Biochemist: The target is ribosome-binding factor A.
Target sequence: MTSRRPHRIGEQIQKEISSLLTRGVKDPRIGFVTITGVDMTPDLHLAKVYYTVLGDETSRRDTEKGLKKAVPFLRHELGRRIRLRYTPDLMFVFDSTLDFGERIDNLLKQAAATRSEDDPEASPTD
Starting binder sequence: SNAGAVRAFLELAAQLSEKVKRARREGLPASAIRPDPDDPAVRELREEHPSSLEIVEVLFEEGRRALEQGLSDAFLDFLDEQRRKAREWLARQ

In silico complex, binder last:
């Protein structure tokens, strides 16, 4: 069973990156992106940000280029929005259609579990 | 165009939201949560943006699973957020 802290931080990063892509980044190459999950490494230095995009293959390729270009800006803005000792590196990973549903399932289960928990930050366990 | 795919997505996501709410309210089986194959938005995605239709069909499947697993509130929240973001994205085009 993994520690709750990386999952909680991953959920916060997902919300912040989604907001920044909607309102903060103005690169026209970036299509409509859905962030489907964020996996944090245990040391919290890397966030793998899974996404899909609507449109055709050209939109997918343009979005990939735009997201890669946006990483420094997104990381800088993320550092202002979360309270971590080090702002994690960001890696965008495109979800194939086959993976997309499973990640949504996991995201829904995590959201429901978070709402039912009282206080996760006090636990010393993993 | 990408905007066309996003407009069709918005229409179908709104229908998905209403189908989930209705199925929960009326006790309908999850199988009732399916896109209408003759819907103009479905036709547009099928013809112009087939990979986007695949994404929408997965979302309908996730809506069905969410109803069956008692996760429909979380699913509706997720879907509402994606609809809001899609509307904002379109406004910037």
């Amino acid at each position: 069973m993994t520690s709750r802290r990386p999952h909680r931080i991953g959920e916060q990063i997902q919300k912040e990156i989604s907001s920044l892509l909607t309102r903060g980044v103005k690169d026209p190459r970036i299509g409509f992106v859905t962030i489907t999950g964020v996996d944090m490494t245990p040391d919290l230095h890397l966030a793998k940000v899974y996404y899909t995009v609507l449109g055709d293959e050209t939109s997918r390729r343009d979005t990939e280029k735009g997201l890669k270009k946006a990483v420094p800006f997104l990381r800088h803005e993320l550092g202002r929005r979360i309270r971590l000792r080090y702002t994690p590196d960001l890696m965008f990973v495109f979800d194939s259609t086959l993976d997309f549903g499973e990640r949504i399932d996991n995201l829904l289960k995590q959201a429901a579990a978070t709402r039912s928990e009282d206080d996760p930050e006090a636990s010393p366990t993993d | 165009s990408n905007a066309g795919a996003v407009r069709a997505f918005l229409e179908l996501a709104a229908q998905l939201s209403e189908k989930v709410k209705r199925a929960r309210r009326e006790g309908l089986p999850a199988s009732a949560i399916r896109p209408d194959p003759d819907d103009p938005a479905v036709r547009e995605l099928r013809e112009e943006h087939p990979s986007s239709l695949e994404i929408v069909e997965v979302l309908f499947e996730e809506g069905r699973r969410a109803l069956e697993q008692g996760l429909s509130d979380a699913f509706l929240d997720f879907l509402d957020e994606q609809r809001r973001k899609a509307r904002e994205w379109l406004a910037r085009q």
The structures and rankings we discuss are all computed; no laboratory affinity measurement backs them. The first substitution is Ser52Trp, in the binder's helix 3. What does it do?

Structural biologist: It ranks worse, so the starting design remains the current lead. The Ser52 side chain hydrogen-bonds to the backbone of the target's Gly55. Trp52 gives that up and lies against the target's Leu107 and Leu108 instead, in a changed pose. Probably the large aromatic ring is too big for the spot serine occupied, and its new greasy contacts don't compensate.

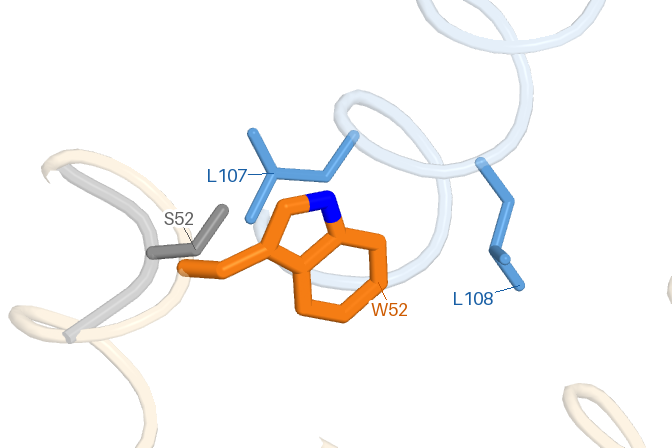
Ser52Trp near the target's Leu107 and Leu108, with the old binder laid onto the new pose; the old side chain is gray, the new one orange and the target residues blue. Dashes in these pictures mark polar contacts in a single prediction; some don't hold up in repeat predictions, and the text doesn't count them.

Biochemist: Next is Lys85Leu, on helix 4. The lysine hydrogen-bonds to the target's Ser18 and rests on its Phe32. What happens when the charge goes?

Structural biologist: The substitution is predicted to boost binding, and Leu85 joins the current lead. The hydrogen bond to Ser18 disappears, but leucine now touches Ser18, Thr22 and Phe32. A likely reason is that an uncharged, greasy side chain suits the aromatic face of Phe32 better than a lysine does.

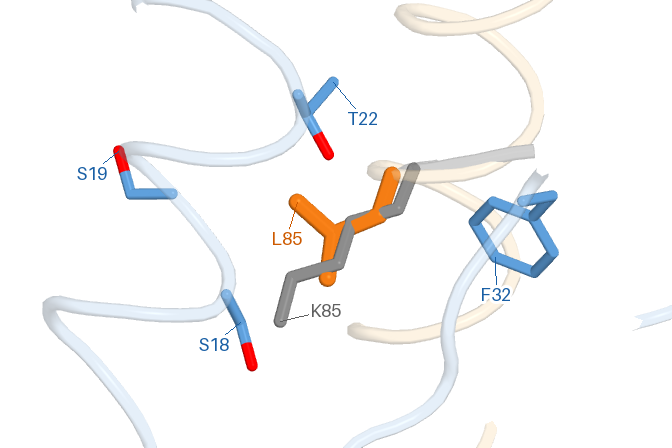
Lys85Leu beside the target's Ser18, Ser19, Thr22 and Phe32.

Biochemist: Back to position 52, this time with Ser52Asp. It is a small side chain again, but a charged one.

Structural biologist: This one ranks better than the current lead and is carried forward. Asp52 keeps the side-chain hydrogen bond to the backbone of Gly55 and adds contact with the target's Leu54. The acid may strengthen the polar contact while staying compact, though the change in contacts is small and that reading is tentative.

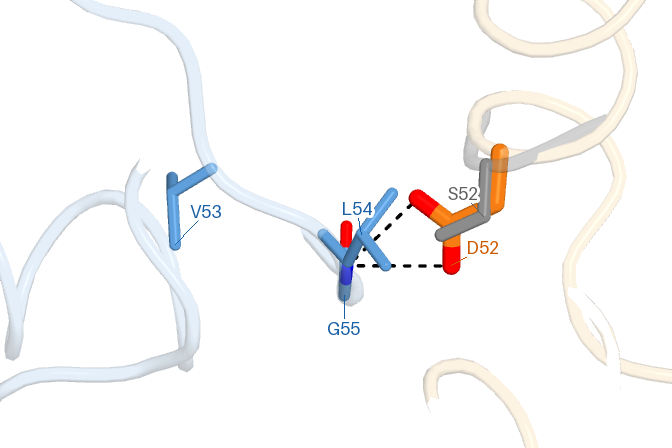
Ser52Asp beside the target's Val53, Leu54 and Gly55.

Biochemist: Now a pair, Glu62Ala/Asp73Arg. Glu62, in helix 3, touches the target's Gly101 and Ile104 and sits near Asp105, another acid. Asp73, in helix 4, only grazes the target's Arg115. How does the pair fare?

Structural biologist: It ranks higher, and both substitutions enter the current lead. Ala62 still touches Ile104, while Arg73 lies near Arg115 and hydrogen-bonds through its own backbone to the target's Asp126. Gly70 of the binder also gains a backbone-to-backbone hydrogen bond with Asp126. On the other side of the ledger, Leu59 loses Phe100 and Asp77 loses its salt bridge with Arg115. Removing the repulsion between Glu62 and Asp105 is a plausible benefit, but the two changes came together, so neither can claim the gain.

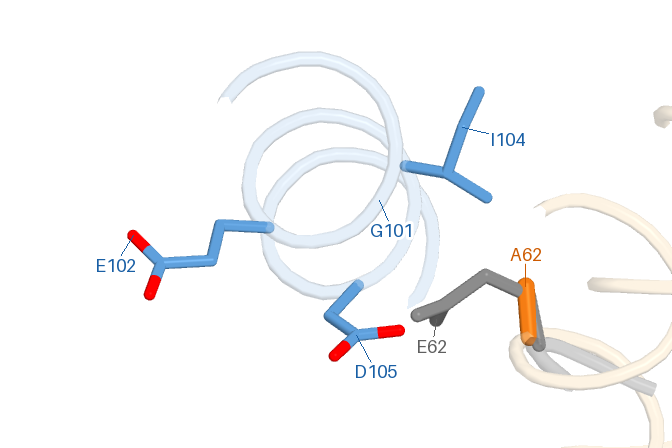
Glu62Ala beside the target's Gly101, Glu102, Ile104 and Asp105.

Biochemist: Arg84, on helix 4, sits close to a target residue of the same charge, Arg23. Does Arg84Trp help?

Structural biologist: It makes no real difference, so Arg84 stays. Trp84 finds no lasting contact with the target, although the binder's Glu81 picks up a salt bridge with the target's Lys15. Easing the repulsion may be worth little here because the new ring has nothing to rest on.

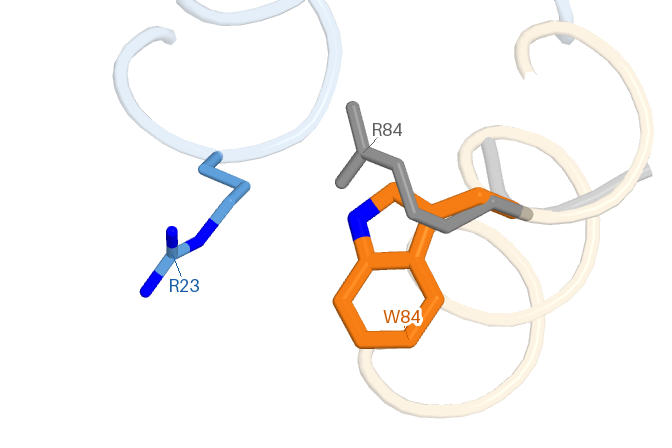
Arg84Trp beside the target's Arg23.

Biochemist: Then Asp52Leu/Leu59Ile, both in helix 3. One swaps an acid for a greasy side chain; the other only reshapes a greasy one.

Structural biologist: The pair ranks far worse than the current lead and is dropped. Leu52 still touches Leu54 but loses the hydrogen bond to Gly55. Ile59 contacts Phe100, which Leu59 had barely reached, and Asp77 regains its salt bridge with Arg115. Meanwhile Val6, on the binder's helix 1, loses both Phe32 and Leu54. The lost polar contact and the disturbed helix 1 may both matter, but the pair doesn't separate the two substitutions.

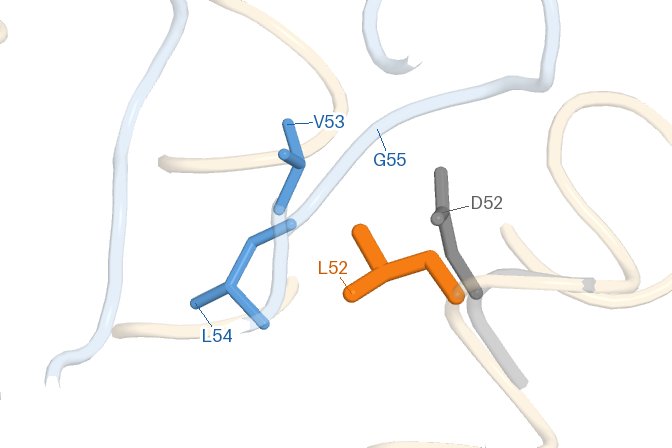
Asp52Leu beside the target's Val53, Leu54 and Gly55.

Biochemist: Does the arginine at 73 matter in itself? Arg73Asn takes away its charge near Arg115.

Structural biologist: The ranking hardly moves, and Arg73 is kept. The hydrogen bond to Asp126 survives, as it comes from residue 73's backbone rather than its side chain. That probably explains why the side chain can change so freely.

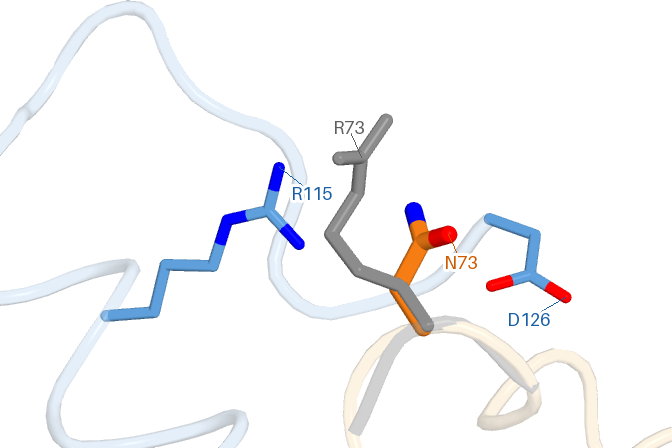
Arg73Asn beside the target's Arg115 and Asp126.

Biochemist: Ile55Val trims a greasy side chain in helix 3 that touches Leu54 and Phe100.

Structural biologist: It ranks level with the current lead, which stays unchanged. Val55 touches the same two target residues. Valine is slightly smaller but just as nonpolar, so the greasy contact presumably survives the trim.

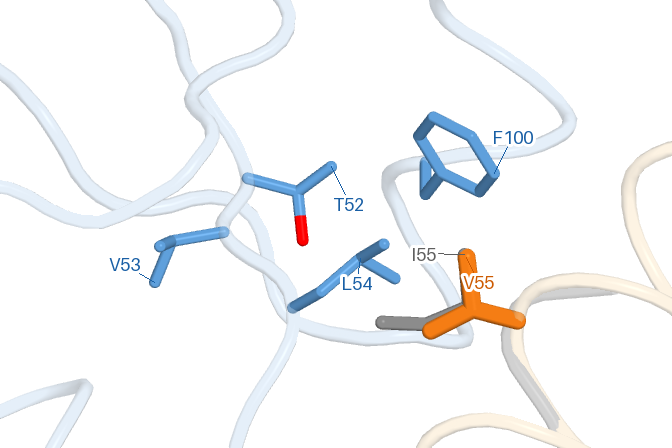
Ile55Val beside the target's Thr52, Val53, Leu54 and Phe100.

Biochemist: Position 52 once more, with Asp52His. Histidine is still polar, but bulkier.

Structural biologist: It ranks worse, and Asp52 stays. Yet His52 keeps the hydrogen bond to the backbone of Gly55 and touches both Leu54 and Gly55. Leu59 even gains Phe100, while Phe78 on helix 4 loses the target's Thr34. So that hydrogen bond isn't enough by itself; the ring's extra size may be the difficulty, as it may be for tryptophan.

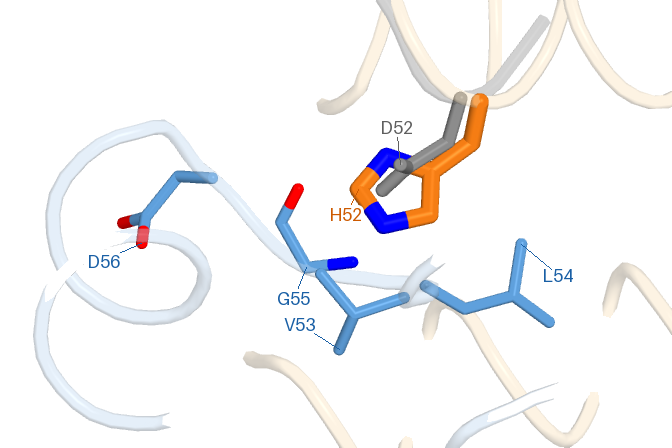
Asp52His beside the target's Val53, Leu54, Gly55 and Asp56.

Biochemist: Another pair, Ala5Phe/Leu85Tyr. Ala5 is on helix 1, just grazing Leu54, and Leu85 is the residue against Ser18, Thr22 and Phe32.

Structural biologist: The pair is predicted to diminish binding by a wide margin, and it isn't kept. The model gives no trustworthy placement for either new side chain, so there are no contacts to read. Two added aromatic rings may simply be too bulky, but which one does the harm is unknown.

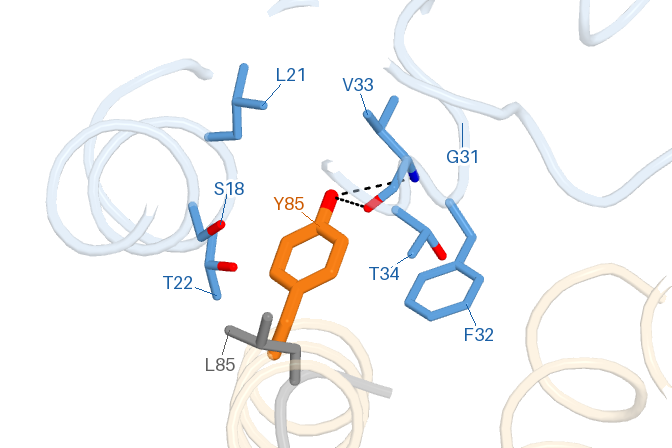
Leu85Tyr beside the target's Ser18, Leu21, Thr22, Gly31, Phe32, Val33 and Thr34.

Biochemist: How about Ser51Thr/Trp89Arg? Ser51 in helix 3 now barely meets Gly55. Trp89, on helix 4, touches Gly31 and Phe32 and hydrogen-bonds to Gly31's backbone.

Structural biologist: It ranks far lower, so the current lead stands. Thr51 does no more than Ser51 did. Arg89 makes hydrogen bonds to the backbones of the target's Leu21, Ile30 and Gly31 and still touches Phe32. Elsewhere, Val6 loses Leu54, and Gly70 and Ser72 lose their backbone hydrogen bonds to Asp126. Losing the broad aromatic surface of tryptophan against Phe32 is a reasonable suspect, though the pairing leaves that unproven.

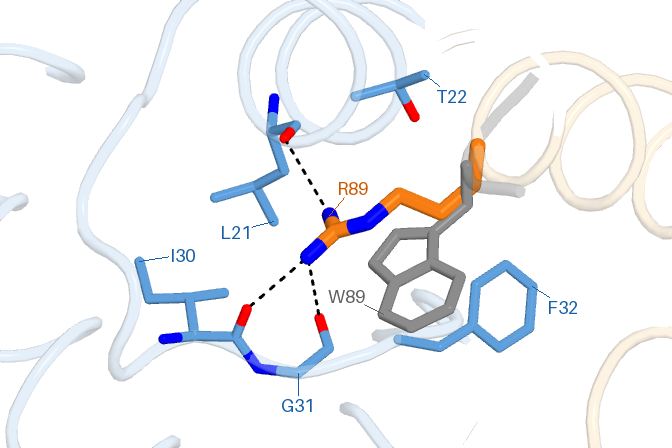
Trp89Arg beside the target's Leu21, Thr22, Ile30, Gly31 and Phe32.

Biochemist: Next, Arg24Gln/Asp52Ser. Arg24 on helix 1 scarcely reaches Asp126, and the second change puts back the original serine.

Structural biologist: Together they rank about even with the current lead, and neither is adopted. Gln24 gains a hydrogen bond to Asp126. Ser52 keeps the one to Gly55's backbone but gives up Leu54, while Leu59 gains Phe100. These gains and losses may roughly cancel, though the pair can't show that.

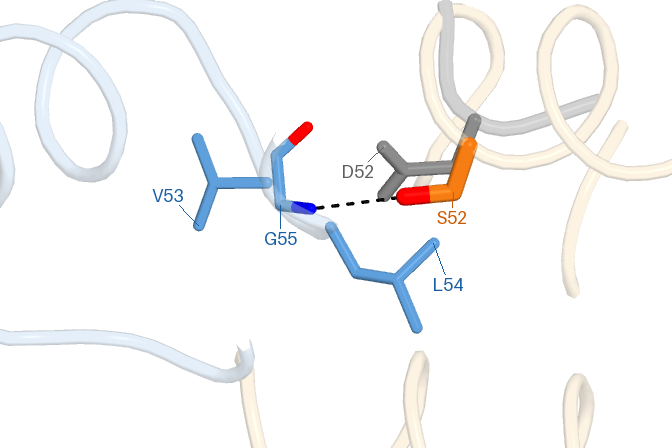
Asp52Ser beside the target's Val53, Leu54 and Gly55.

Biochemist: Val6Glu puts a charge on helix 1, where valine touches Phe32 and Leu54.

Structural biologist: That ranks far worse, and Val6 remains. Glu6 keeps Leu54 but loses Phe32. Further away, Gly70 loses its hydrogen bond with Asp126, and Phe78 and Gln82 lose Thr34, although Leu59 gains Phe100. A charged acid is a poor match for a greasy patch, which probably accounts for much of the drop.

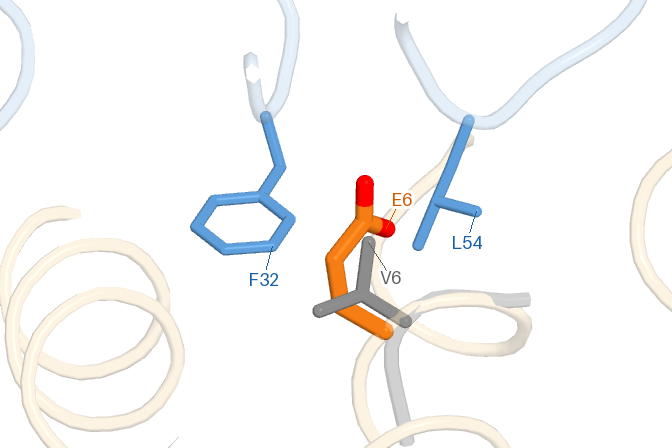
Val6Glu beside the target's Phe32 and Leu54.

Biochemist: And Glu54Ser, in helix 3 near the target's Thr97?

Structural biologist: The prediction is essentially unchanged, so Glu54 stays. Both side chains scarcely reach Thr97. A residue at the rim with so little contact has little to lose.

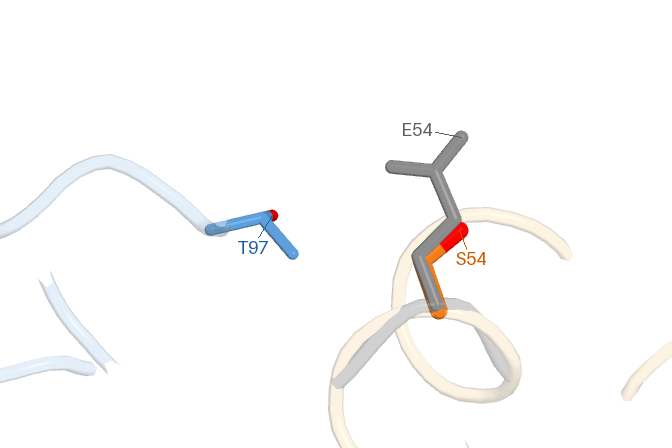
Glu54Ser beside the target's Thr97.

Biochemist: Glu88Asp shortens an acid on helix 4 that forms a salt bridge with the target's Arg23.

Structural biologist: It ranks on a par with the current lead, and Glu88 is retained. Asp88 holds the salt bridge and also touches Thr22 and Arg23. The negative charge opposite Arg23 seems to count for more than the length of the side chain carrying it.

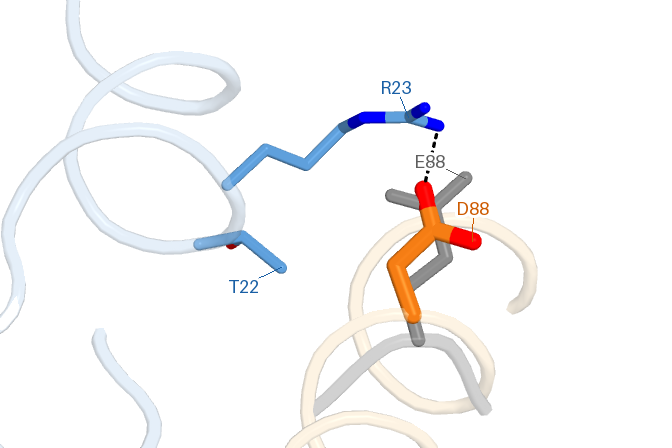
Glu88Asp beside the target's Thr22 and Arg23.

Biochemist: Phe75Ile/Arg92His changes two more places on helix 4. Phe75 rests on Leu108; Arg92 touches Thr22, hydrogen-bonds to its backbone and sits near the like-charged Lys26.

Structural biologist: The pair leaves the ranking about where it was, and the current lead is kept. Ile75 still covers Leu108, as another greasy side chain might be expected to. His92 barely meets Thr22, Arg23 and Lys26. Arg24 gains a salt bridge with Asp126 and Leu59 gains Phe100, while Phe78 and Gln82 lose contact with Thr34. The pair can't say how much each change contributes.

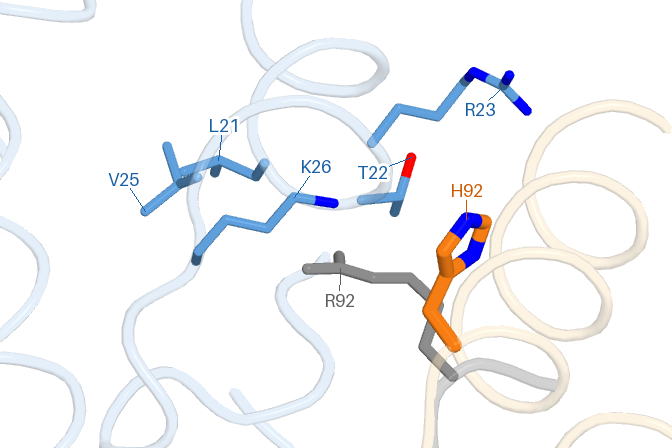
Arg92His beside the target's Leu21, Thr22, Arg23, Val25 and Lys26.

Biochemist: Then Asp52Ser on its own, against the lead that carries Asp52.

Structural biologist: The two rank about equally, and Asp52 stays. Ser52 keeps the hydrogen bond to Gly55's backbone and loses Leu54, while Leu59 gains Phe100 and Phe78 gains Leu108. Aspartate's earlier advantage over serine, seen before Glu62Ala/Asp73Arg came in, doesn't reappear here. The contacts don't settle why.

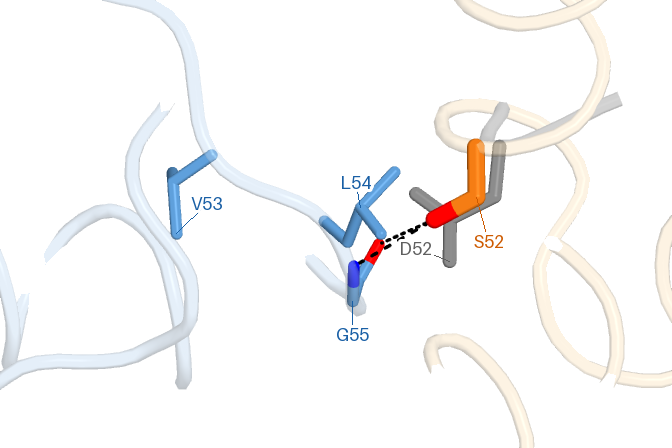
Asp52Ser beside the target's Val53, Leu54 and Gly55.

Biochemist: Which design is the overall best?

Structural biologist: The one carrying Lys85Leu, Ser52Asp and Glu62Ala/Asp73Arg. It ranks far better than the starting design.
Final binder sequence: SNAGAVRAFLELAAQLSEKVKRARREGLPASAIRPDPDDPAVRELREEHPSDLEIVEVLFEAGRRALEQGLSRAFLDFLDEQRRLAREWLARQ

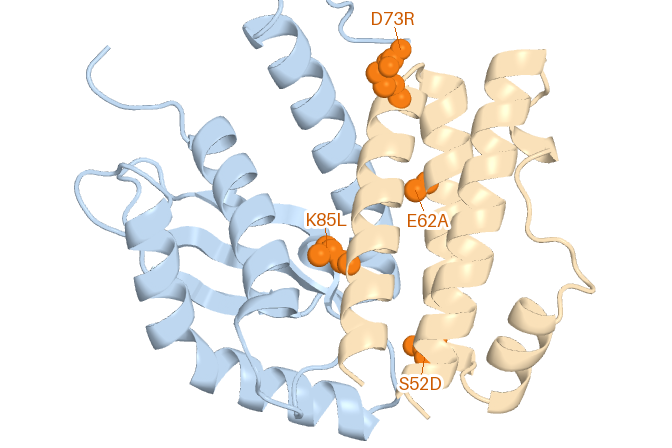
The whole final complex, with the target pale blue, the binder pale orange and the side chains that differ from the start shown as orange spheres.

Biochemist: So what does this target want from a binder?

Structural biologist: The predictions favor a greasy center facing the target's Phe32 and Leu54. Position 6 should stay nonpolar, since glutamate there ranks far worse. Leucine suits position 85 better than lysine; tyrosine is doubtful, having been tried only alongside Ala5Phe. Trp89 looks worth keeping, with the same caution, because its replacement was also paired. Position 55 accepts isoleucine or valine against Leu54 and Phe100, and position 75 seems to accept phenylalanine or isoleucine against Leu108.

Position 52 favors a small polar side chain, aspartate or serine, that hydrogen-bonds to Gly55's backbone. Tryptophan and histidine rank worse there, and leucine does badly in a pair. At 88, an acid of either length answers Arg23. Arg65 forms a salt bridge with Asp105, so a positive charge looks sensible there, though no substitution tests it.

Near Asp105, alanine at 62 avoids placing acid against acid, but its benefit can't be separated from that of Asp73Arg. Positions 54, 73 and 84 tolerate change, so they offer room for other needs. What to avoid is charge against the greasy patch and bulk at position 52.